# A minibinder for UPF0102 protein A3J42_04385

The target is the bacterial UPF0102 protein A3J42_04385.

Target sequence: MTDRKSLGRKGEDIACKALKRDRYKIVEKNYRCRQGEIDIIAEDKGKVLCFVEVKAKSSTGFGLPEEAVTRRKQSKIQAAAFSYIESKGLKSRAMRFDVVSVDLVSLVSRIIKNAFDADM

Starting binder: DEEELEREQAFLQMKMIVLRFKRERGEVDRAAYRRLMDRFVREYEALRKKGGDYASPAVRELVERYLAAR

Predicted structure:
Amino acid sequence: MTDRKSLGRKGEDIACKALKRDRYKIVEKNYRCRQGEIDIIAEDKGKVLCFVEVKAKSSTGFGLPEEAVTRRKQSKIQAAAFSYIESKGLKSRAMRFDVVSVDLVSLVSRIIKNAFDADM
Amino acid sequence: DEEELEREQAFLQMKMIVLRFKRERGEVDRAAYRRLMDRFVREYEALRKKGGDYASPAVRELVERYLAAR
Repeated sequence: MTDRKSLGRKGEDIACKALKRDRYKIVEKNYRCRQGEIDIIAEDKGKVLCFVEVKAKSSTGFGLPEEAVTRRKQSKIQAAAFSYIESKGLKSRAMRFDVVSVDLVSLVSRIIKNAFDADM
Repeated sequence: DEEELEREQAFLQMKMIVLRFKRERGEVDRAAYRRLMDRFVREYEALRKKGGDYASPAVRELVERYLAAR
């Protein structure tokens, strides 16, 4: 078995390809700050700034992909998103939190738009 | 724990900034903006008292201007 960092990079690469096929533009990958991190920052249709969490699984079981992001992880992503927009000058724009679910066995991916905080 | 309180403040700051952006884009009216911002400011003040002040300068300015204009 390869290490977790190698599997994480593979999942992120697959997610980036899926996002590009769905016409997102990748802005930045692996943004980190003291409070948390964001796997991918992208623009959807040139209008919406999306903070994307990649959930990669190597499980062979059937069942729905786990697409839910825990409240603790949401908190970290939300804090990192704030750090990001602050670093860019707090420009007014539409924002969204998305998830890309990746099955590392089948290489199938799914984009879940507005995965959390849709009513924010 | 102190890290959790800091992240809670960051999330609340994010909500205030997003709400201001929505107001600027006309996605929320003045009454809804006032109602939600009043709630967020109260929650922010409560969090500051519990775990210290982690506000960014921009959010501190936003809160000060909001309270002065209210």

All structures and changes in binding described here are computed predictions, and none has been checked by experiment.

## Helix 1 along the target surface

Round 1 makes the binder mutations I17V, V18M and G52A. Beforehand, I17 rests on target L90, V18 rests on target M120, and the loop residue G52 has no lasting contact. It would seem that the set leaves predicted affinity higher, and this variant becomes the working design. V17 now meets target F82, while M18 reaches target M95, F97 and A118. The long, flexible methionine may fill a hydrophobic patch beyond valine's reach, although its contribution is not isolated.

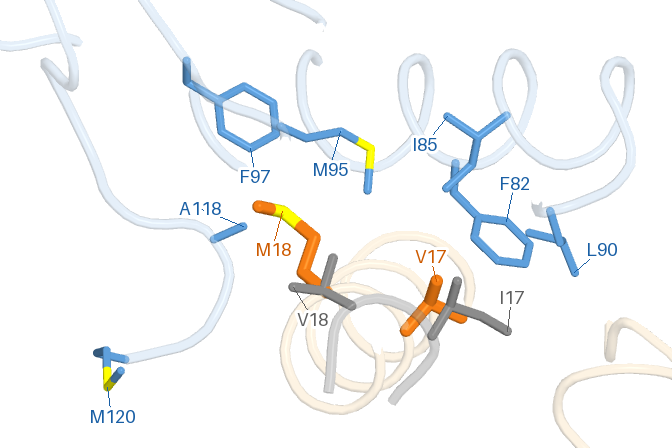
V18M and I17V near target F82, L90, M95 and F97, with old side chains gray, new ones orange and target residues blue. Each close-up shows one of several predicted models, with close polar atoms joined by dashes; the text counts only contacts that most of the models share.

Round 2 introduces R7I and Q13M. Binder R7 hydrogen-bonds to the backbone of target Q35 and lies against K76, close to the positive R72, while binder Q13 touches target F82. In terms of predicted binding, the pair is an improvement and is carried forward. I7 keeps contact with target Q35 and K76, and M13 stays on F82. Relief of charge repulsion and a less polar partner for the aromatic ring are both plausible reasons.

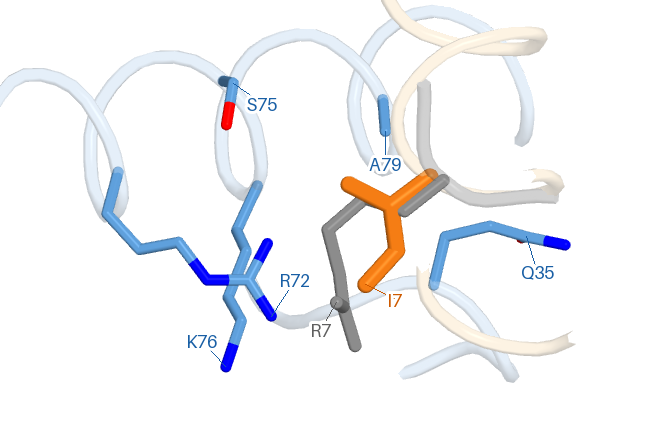
R7I beside target Q35, R72 and K76.

## The target's L90–M95 segment and its neighbors

Round 3 combines F21N with Y54W. F21, on helix 1, covers target L90, K91, S92 and M95, and the binder's loop residue Y54 touches target Q35 and F82 and hydrogen-bonds to E86. Here the mutations sharply lower predicted binding and are dropped. N21 bonds to the backbone of target R93, and W54 retains only target F82. The new polar contact probably cannot repay the lost packing and tyrosine hydrogen bond.

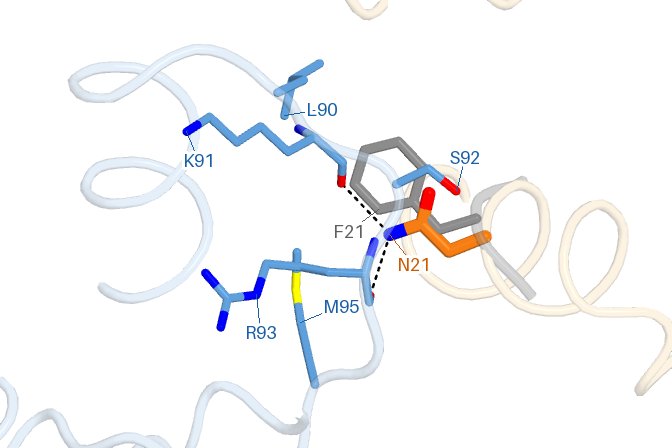
F21N against target L90, K91, S92, R93 and M95.

Round 4 again removes that phenylalanine ring through F21N, now with F40L on helix 2, where F40 grazes target M120. Modelled affinity appears lower, so neither is kept. N21 touches target S92 and bonds to the R93 backbone, and L40 settles against target M120. That F21N loses with different partners suggests the ring matters.

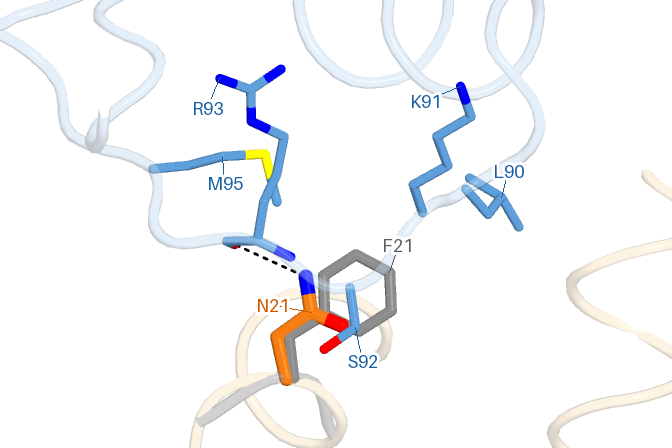
F21N beside the target's L90–R93 loop and M95.

Round 5 tries A10V, M13F and M18V on helix 1. A10 faces target A79, M13 lies on target F82, and M18 contacts target M95 and F97. For predicted binding, this is a large step backward, and the working design stands. The variant cannot be placed reliably on the target, so no contacts explain the result. Crowding at positions 10 and 13 and lost reach at 18 are possibilities.

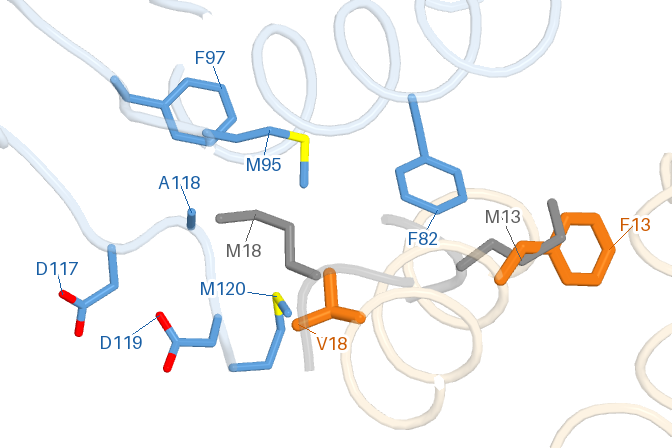
M18V and M13F with target F82, M95 and F97.

Round 6 pairs M18F with A58L, replacing the methionine on target M95 and F97 and a helix 3 alanine on target L90. The pair lowers computed binding and is set aside. F18 touches target M95 and A118 but misses F97, L58 only skims target I85 and E86, and binder V17 and F21 lose target L90. A rigid ring may fit this patch less well than methionine, though the losses around L90 could matter as much.

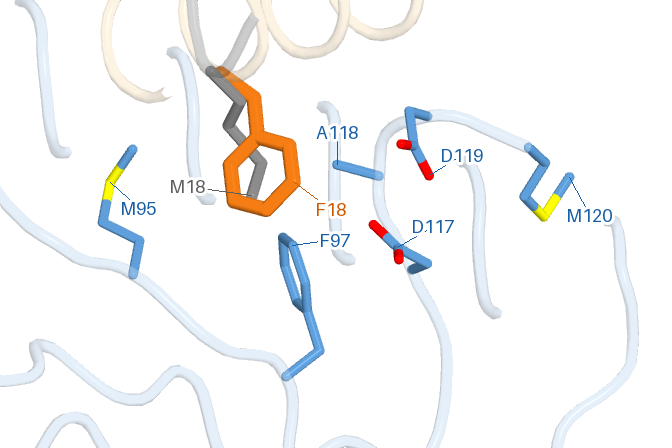
M18F near target M95, F97 and A118.

## Charged edges of the interface

Round 7 makes E4I and R39F. E4, early in helix 1, forms a salt bridge with target R72, and R39, on helix 2, brushes target D119 and M120. It would seem that the mutations leave predicted affinity lower, and they are not retained. Neither new side chain holds a contact, and the bridge from binder K22 to target D117 also disappears. Lost charge pairing is the likely cost.

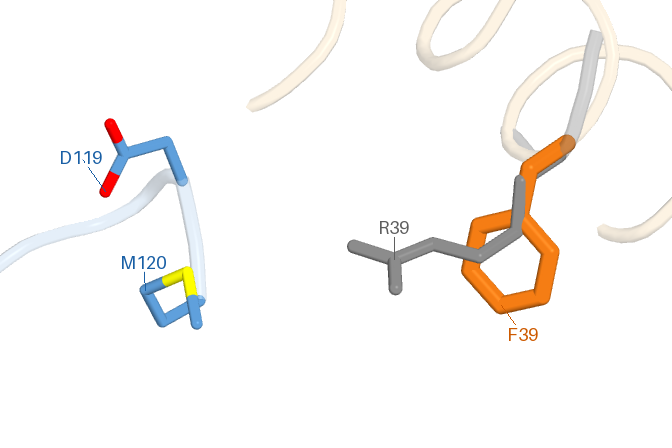
R39F near target D119 and M120.

Round 8 tests I7H and R25E. I7 sits against target Q35 and K76, while R25, at the far end of helix 1, bonds to the backbone of target R93 and touches A94. Predicted binding falls far behind the working design, and both are discarded. No dependable bound arrangement emerges. On chemical grounds, glutamate cannot donate arginine's hydrogen bond, and histidine may pack less well than isoleucine.

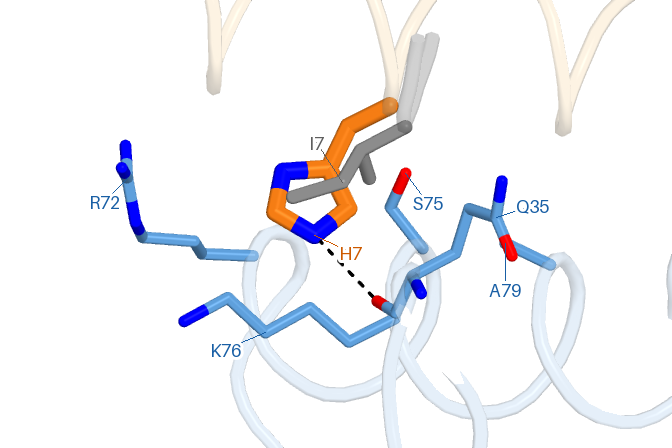
I7H among target Q35, R72, S75 and K76.

## The hydrophobic center and its rim

Round 9 makes M14I alone. This methionine, midway along helix 1, lies among target Q78, A81, F82, I85 and M95. Here the mutation greatly lowers predicted binding, and methionine stays. I14 still touches target Q78, F82 and I85 but loses A81 and M95. The shorter, branched side chain apparently cannot extend as far between the target's helix and strand, so hydrophobicity alone seems insufficient.

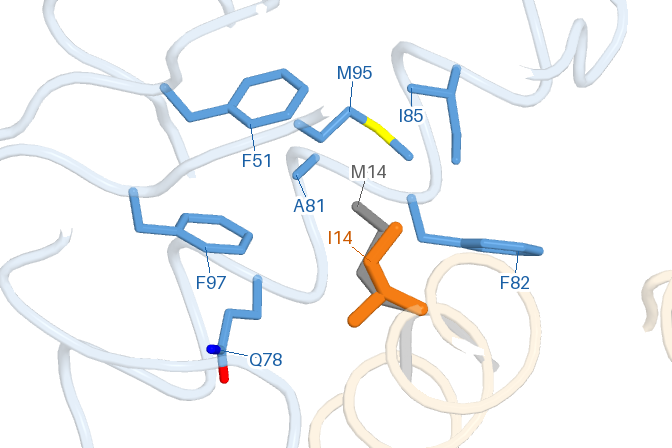
M14I among target Q78, A81, F82, I85 and M95.

Round 10 brings V17I, K22Q and L36Q. V17 touches target F82 and L90, K22 pairs with target D117, and both K22 and helix 2's L36 lean on target M120. Modelled affinity appears much lower, and the set is rejected. I17 keeps the same partners, but Q22 has no stable contact and Q36 scarcely reaches M120. This points tentatively to the glutamines, which give up a salt bridge and nonpolar packing.

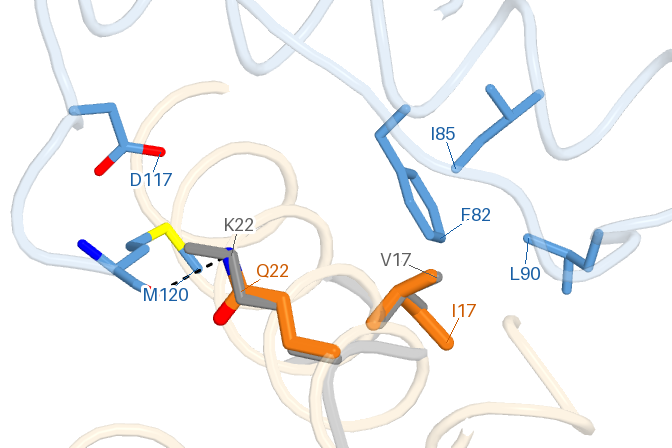
V17I and K22Q with target F82, L90, D117 and M120.

Round 11 joins R42D to A58F. R42, on helix 2, has no regular partner on the target, and A58 touches target L90. In terms of predicted binding, the pair is a gain, and both enter the working design. D42 remains out of contact, while F58 stays on L90. The ring may cover that leucine more fully, in a way that L58 did not, but an effect of the charge reversal cannot be excluded.

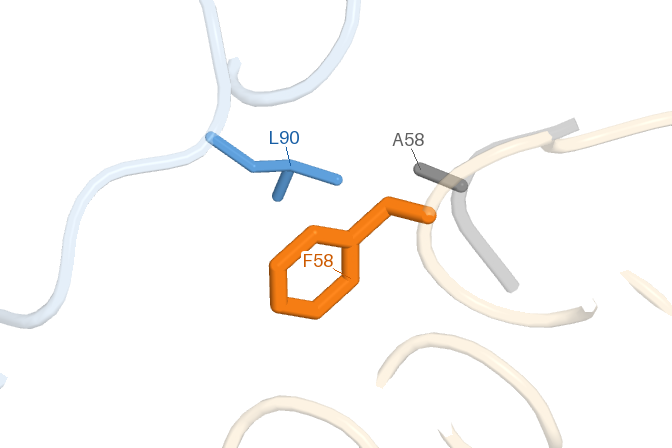
A58F beside target L90.

Round 12 applies M13E, E24N and R25K. M13 lies on target F82, E24 hydrogen-bonds to target S92, and R25 engages target A94 and the R93 backbone. These mutations steeply reduce computed binding and are not adopted. The bound position is too uncertain to yield contacts. A charge beside F82 and altered hydrogen bonding to the target loop could each contribute.

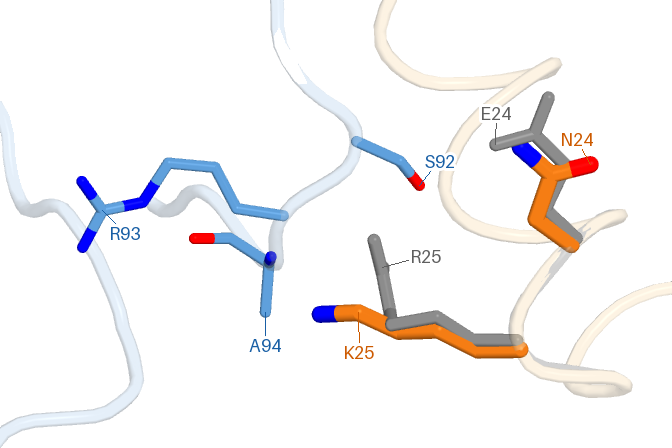
R25K and E24N near target S92, R93 and A94, with the variant overlaid on the earlier design's pose.

Round 13 makes F11W, M18R and Y54L. F11, on helix 1, touches target S75 and Q78, M18 contacts target M95 and F97, and Y54 rests on target F82 while bonding to S83 and E86. It would seem that predicted affinity ends up far lower, so the working design is unchanged. W11 adds target R71, and R18 bridges to target D117 and bonds to the M95 backbone. However, binder K22 loses D117, M14 loses target Q78 and M95, and L54 lacks the tyrosine's hydrogen bonds. The new contacts probably come at the expense of better ones.

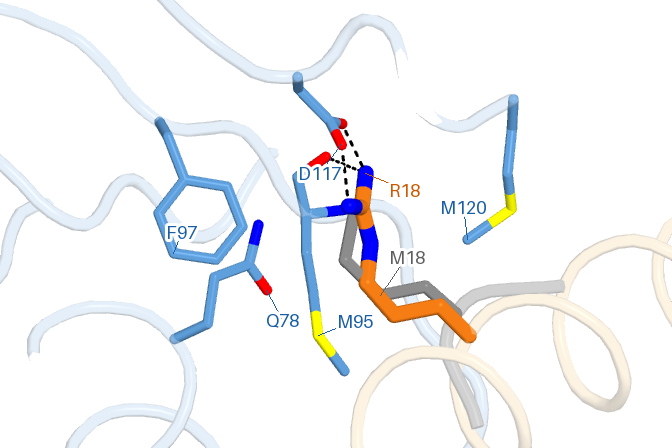
M18R beside target M95, F97, D117 and M120.

Round 14 repeats M14I on the current working design, where M14 reaches target F97 as well as Q78, A81, F82, I85 and M95. For predicted binding it is again a large step backward and is dropped. Isoleucine misses target A81, M95 and F97, supporting the inference that this pocket needs a long, unbranched side chain.

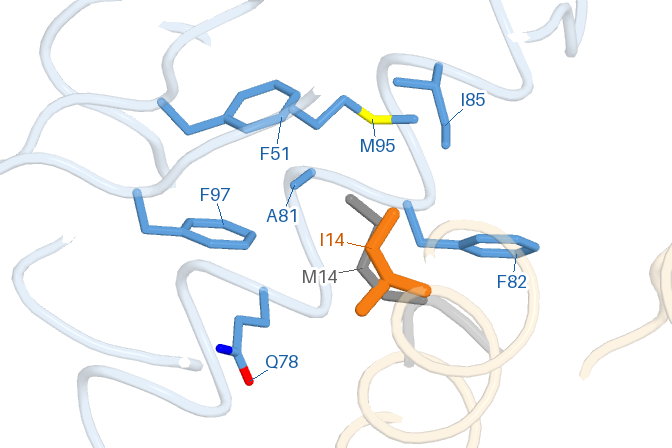
M14I with target F51, A81, M95 and F97.

## Around the target's R72–E86 helix

Round 15 combines I7D and F21N, changing the binder residues that lie on target Q35 and K76 and on target K91, S92 and M95, respectively. Here predicted binding drops greatly, and neither mutation is kept. D7 touches only target Q35, and binder E4 loses its bridge to target R72. N21 bonds to the backbone of target K91 and R93 but leaves M95. Even near positive target residues, nonpolar packing seems to serve better than an added acid, although F21N clouds that reading.

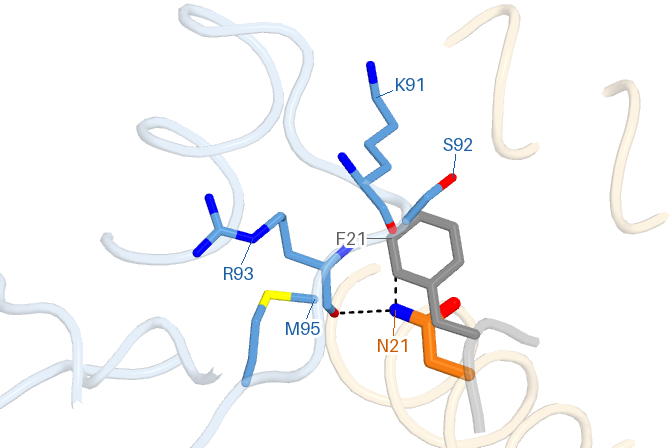
F21N near target K91, S92, R93 and M95.

Round 16 tests F11A alone, removing the ring that touches target S75 and Q78. The mutation appears to leave modelled affinity higher and is carried forward. A11 still meets S75, binder I7 now does too, and M14 gains target F51, although binder S56 loses its hydrogen bond to target E86. A small side chain may let helix 1 sit closer and M14 reach deeper.

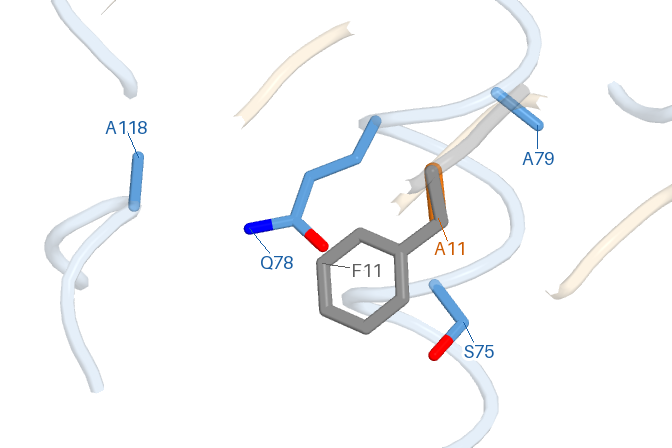
F11A facing target S75, Q78 and A79.

Round 17 introduces M13I and the loop mutation S56R, both at residues touching target F82. In terms of predicted binding, the pair is a step backward and is discarded. Both keep F82, and R56 forms a salt bridge with target E86. Meanwhile, binder Y54 loses its bond to E86, V17 loses target L90, and V59 loses target F82. The bridge probably does not offset these disturbances.

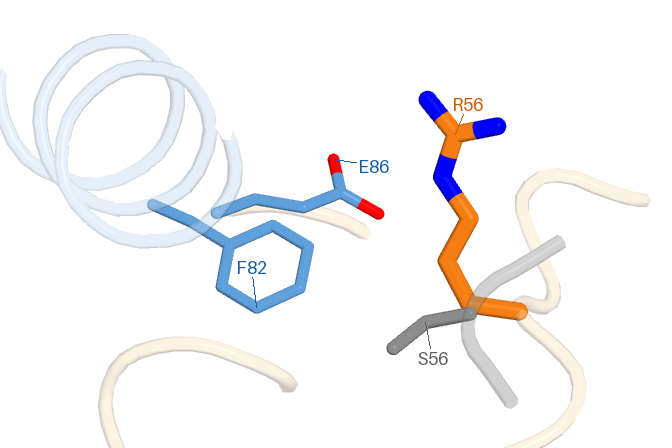
S56R beside target F82 and E86.

Round 18 shortens three helix 1 acids through E4D, E6D and E24D. E4 and E6 form salt bridges with target R72 and R34, respectively, and E24 bonds to target S92. Here the mutations keep predicted binding roughly steady, and the working design is left as it is. D4 preserves its bridge, while D6 and D24 make only glancing contacts, suggesting that the interactions at 6 and 24 contribute little.

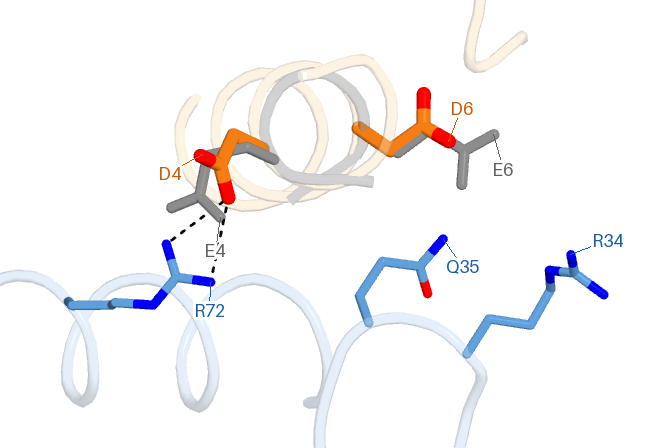
E6D and E4D near target R34, Q35 and R72.

## The interface as a whole

The best design carries R7I, F11A, Q13M, I17V, V18M, R42D, G52A and A58F. It is predicted to bind far better than the starting binder, and its interface is modelled with confidence.

Final binder: DEEELEIEQAALMMKMVMLRFKRERGEVDRAAYRRLMDRFVDEYEALRKKGADYASPFVRELVERYLAAR

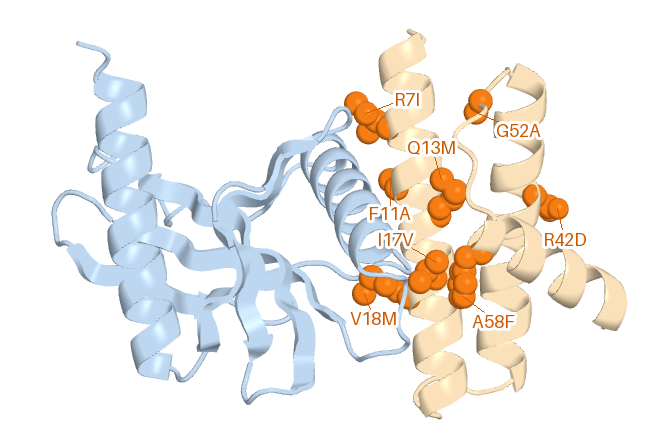
The final complex, with the target pale blue, the binder pale orange and side chains that differ from the start as orange spheres.

The predictions favor a hydrophobic face on binder helix 1 whose side chains match the depth of the target surface. The clearest evidence comes from single mutations: methionine over isoleucine at 14, reaching toward target F51, M95 and F97, and alanine over phenylalanine at 11. Combined mutations suggest flexible methionines at binder positions 13 and 18, nonpolar isoleucine at 7, and aromatic rings at 21 and 58 against the target's L90–S92 loop.

Around that center, the models favor keeping binder E4 paired with target R72, K22 with target D117, R25 with the target's R93 backbone, and Y54 with target E86. They argue against branching at 14, bulk at 11, polar replacements for the hydrophobic face, and new salt bridges that displace existing contacts.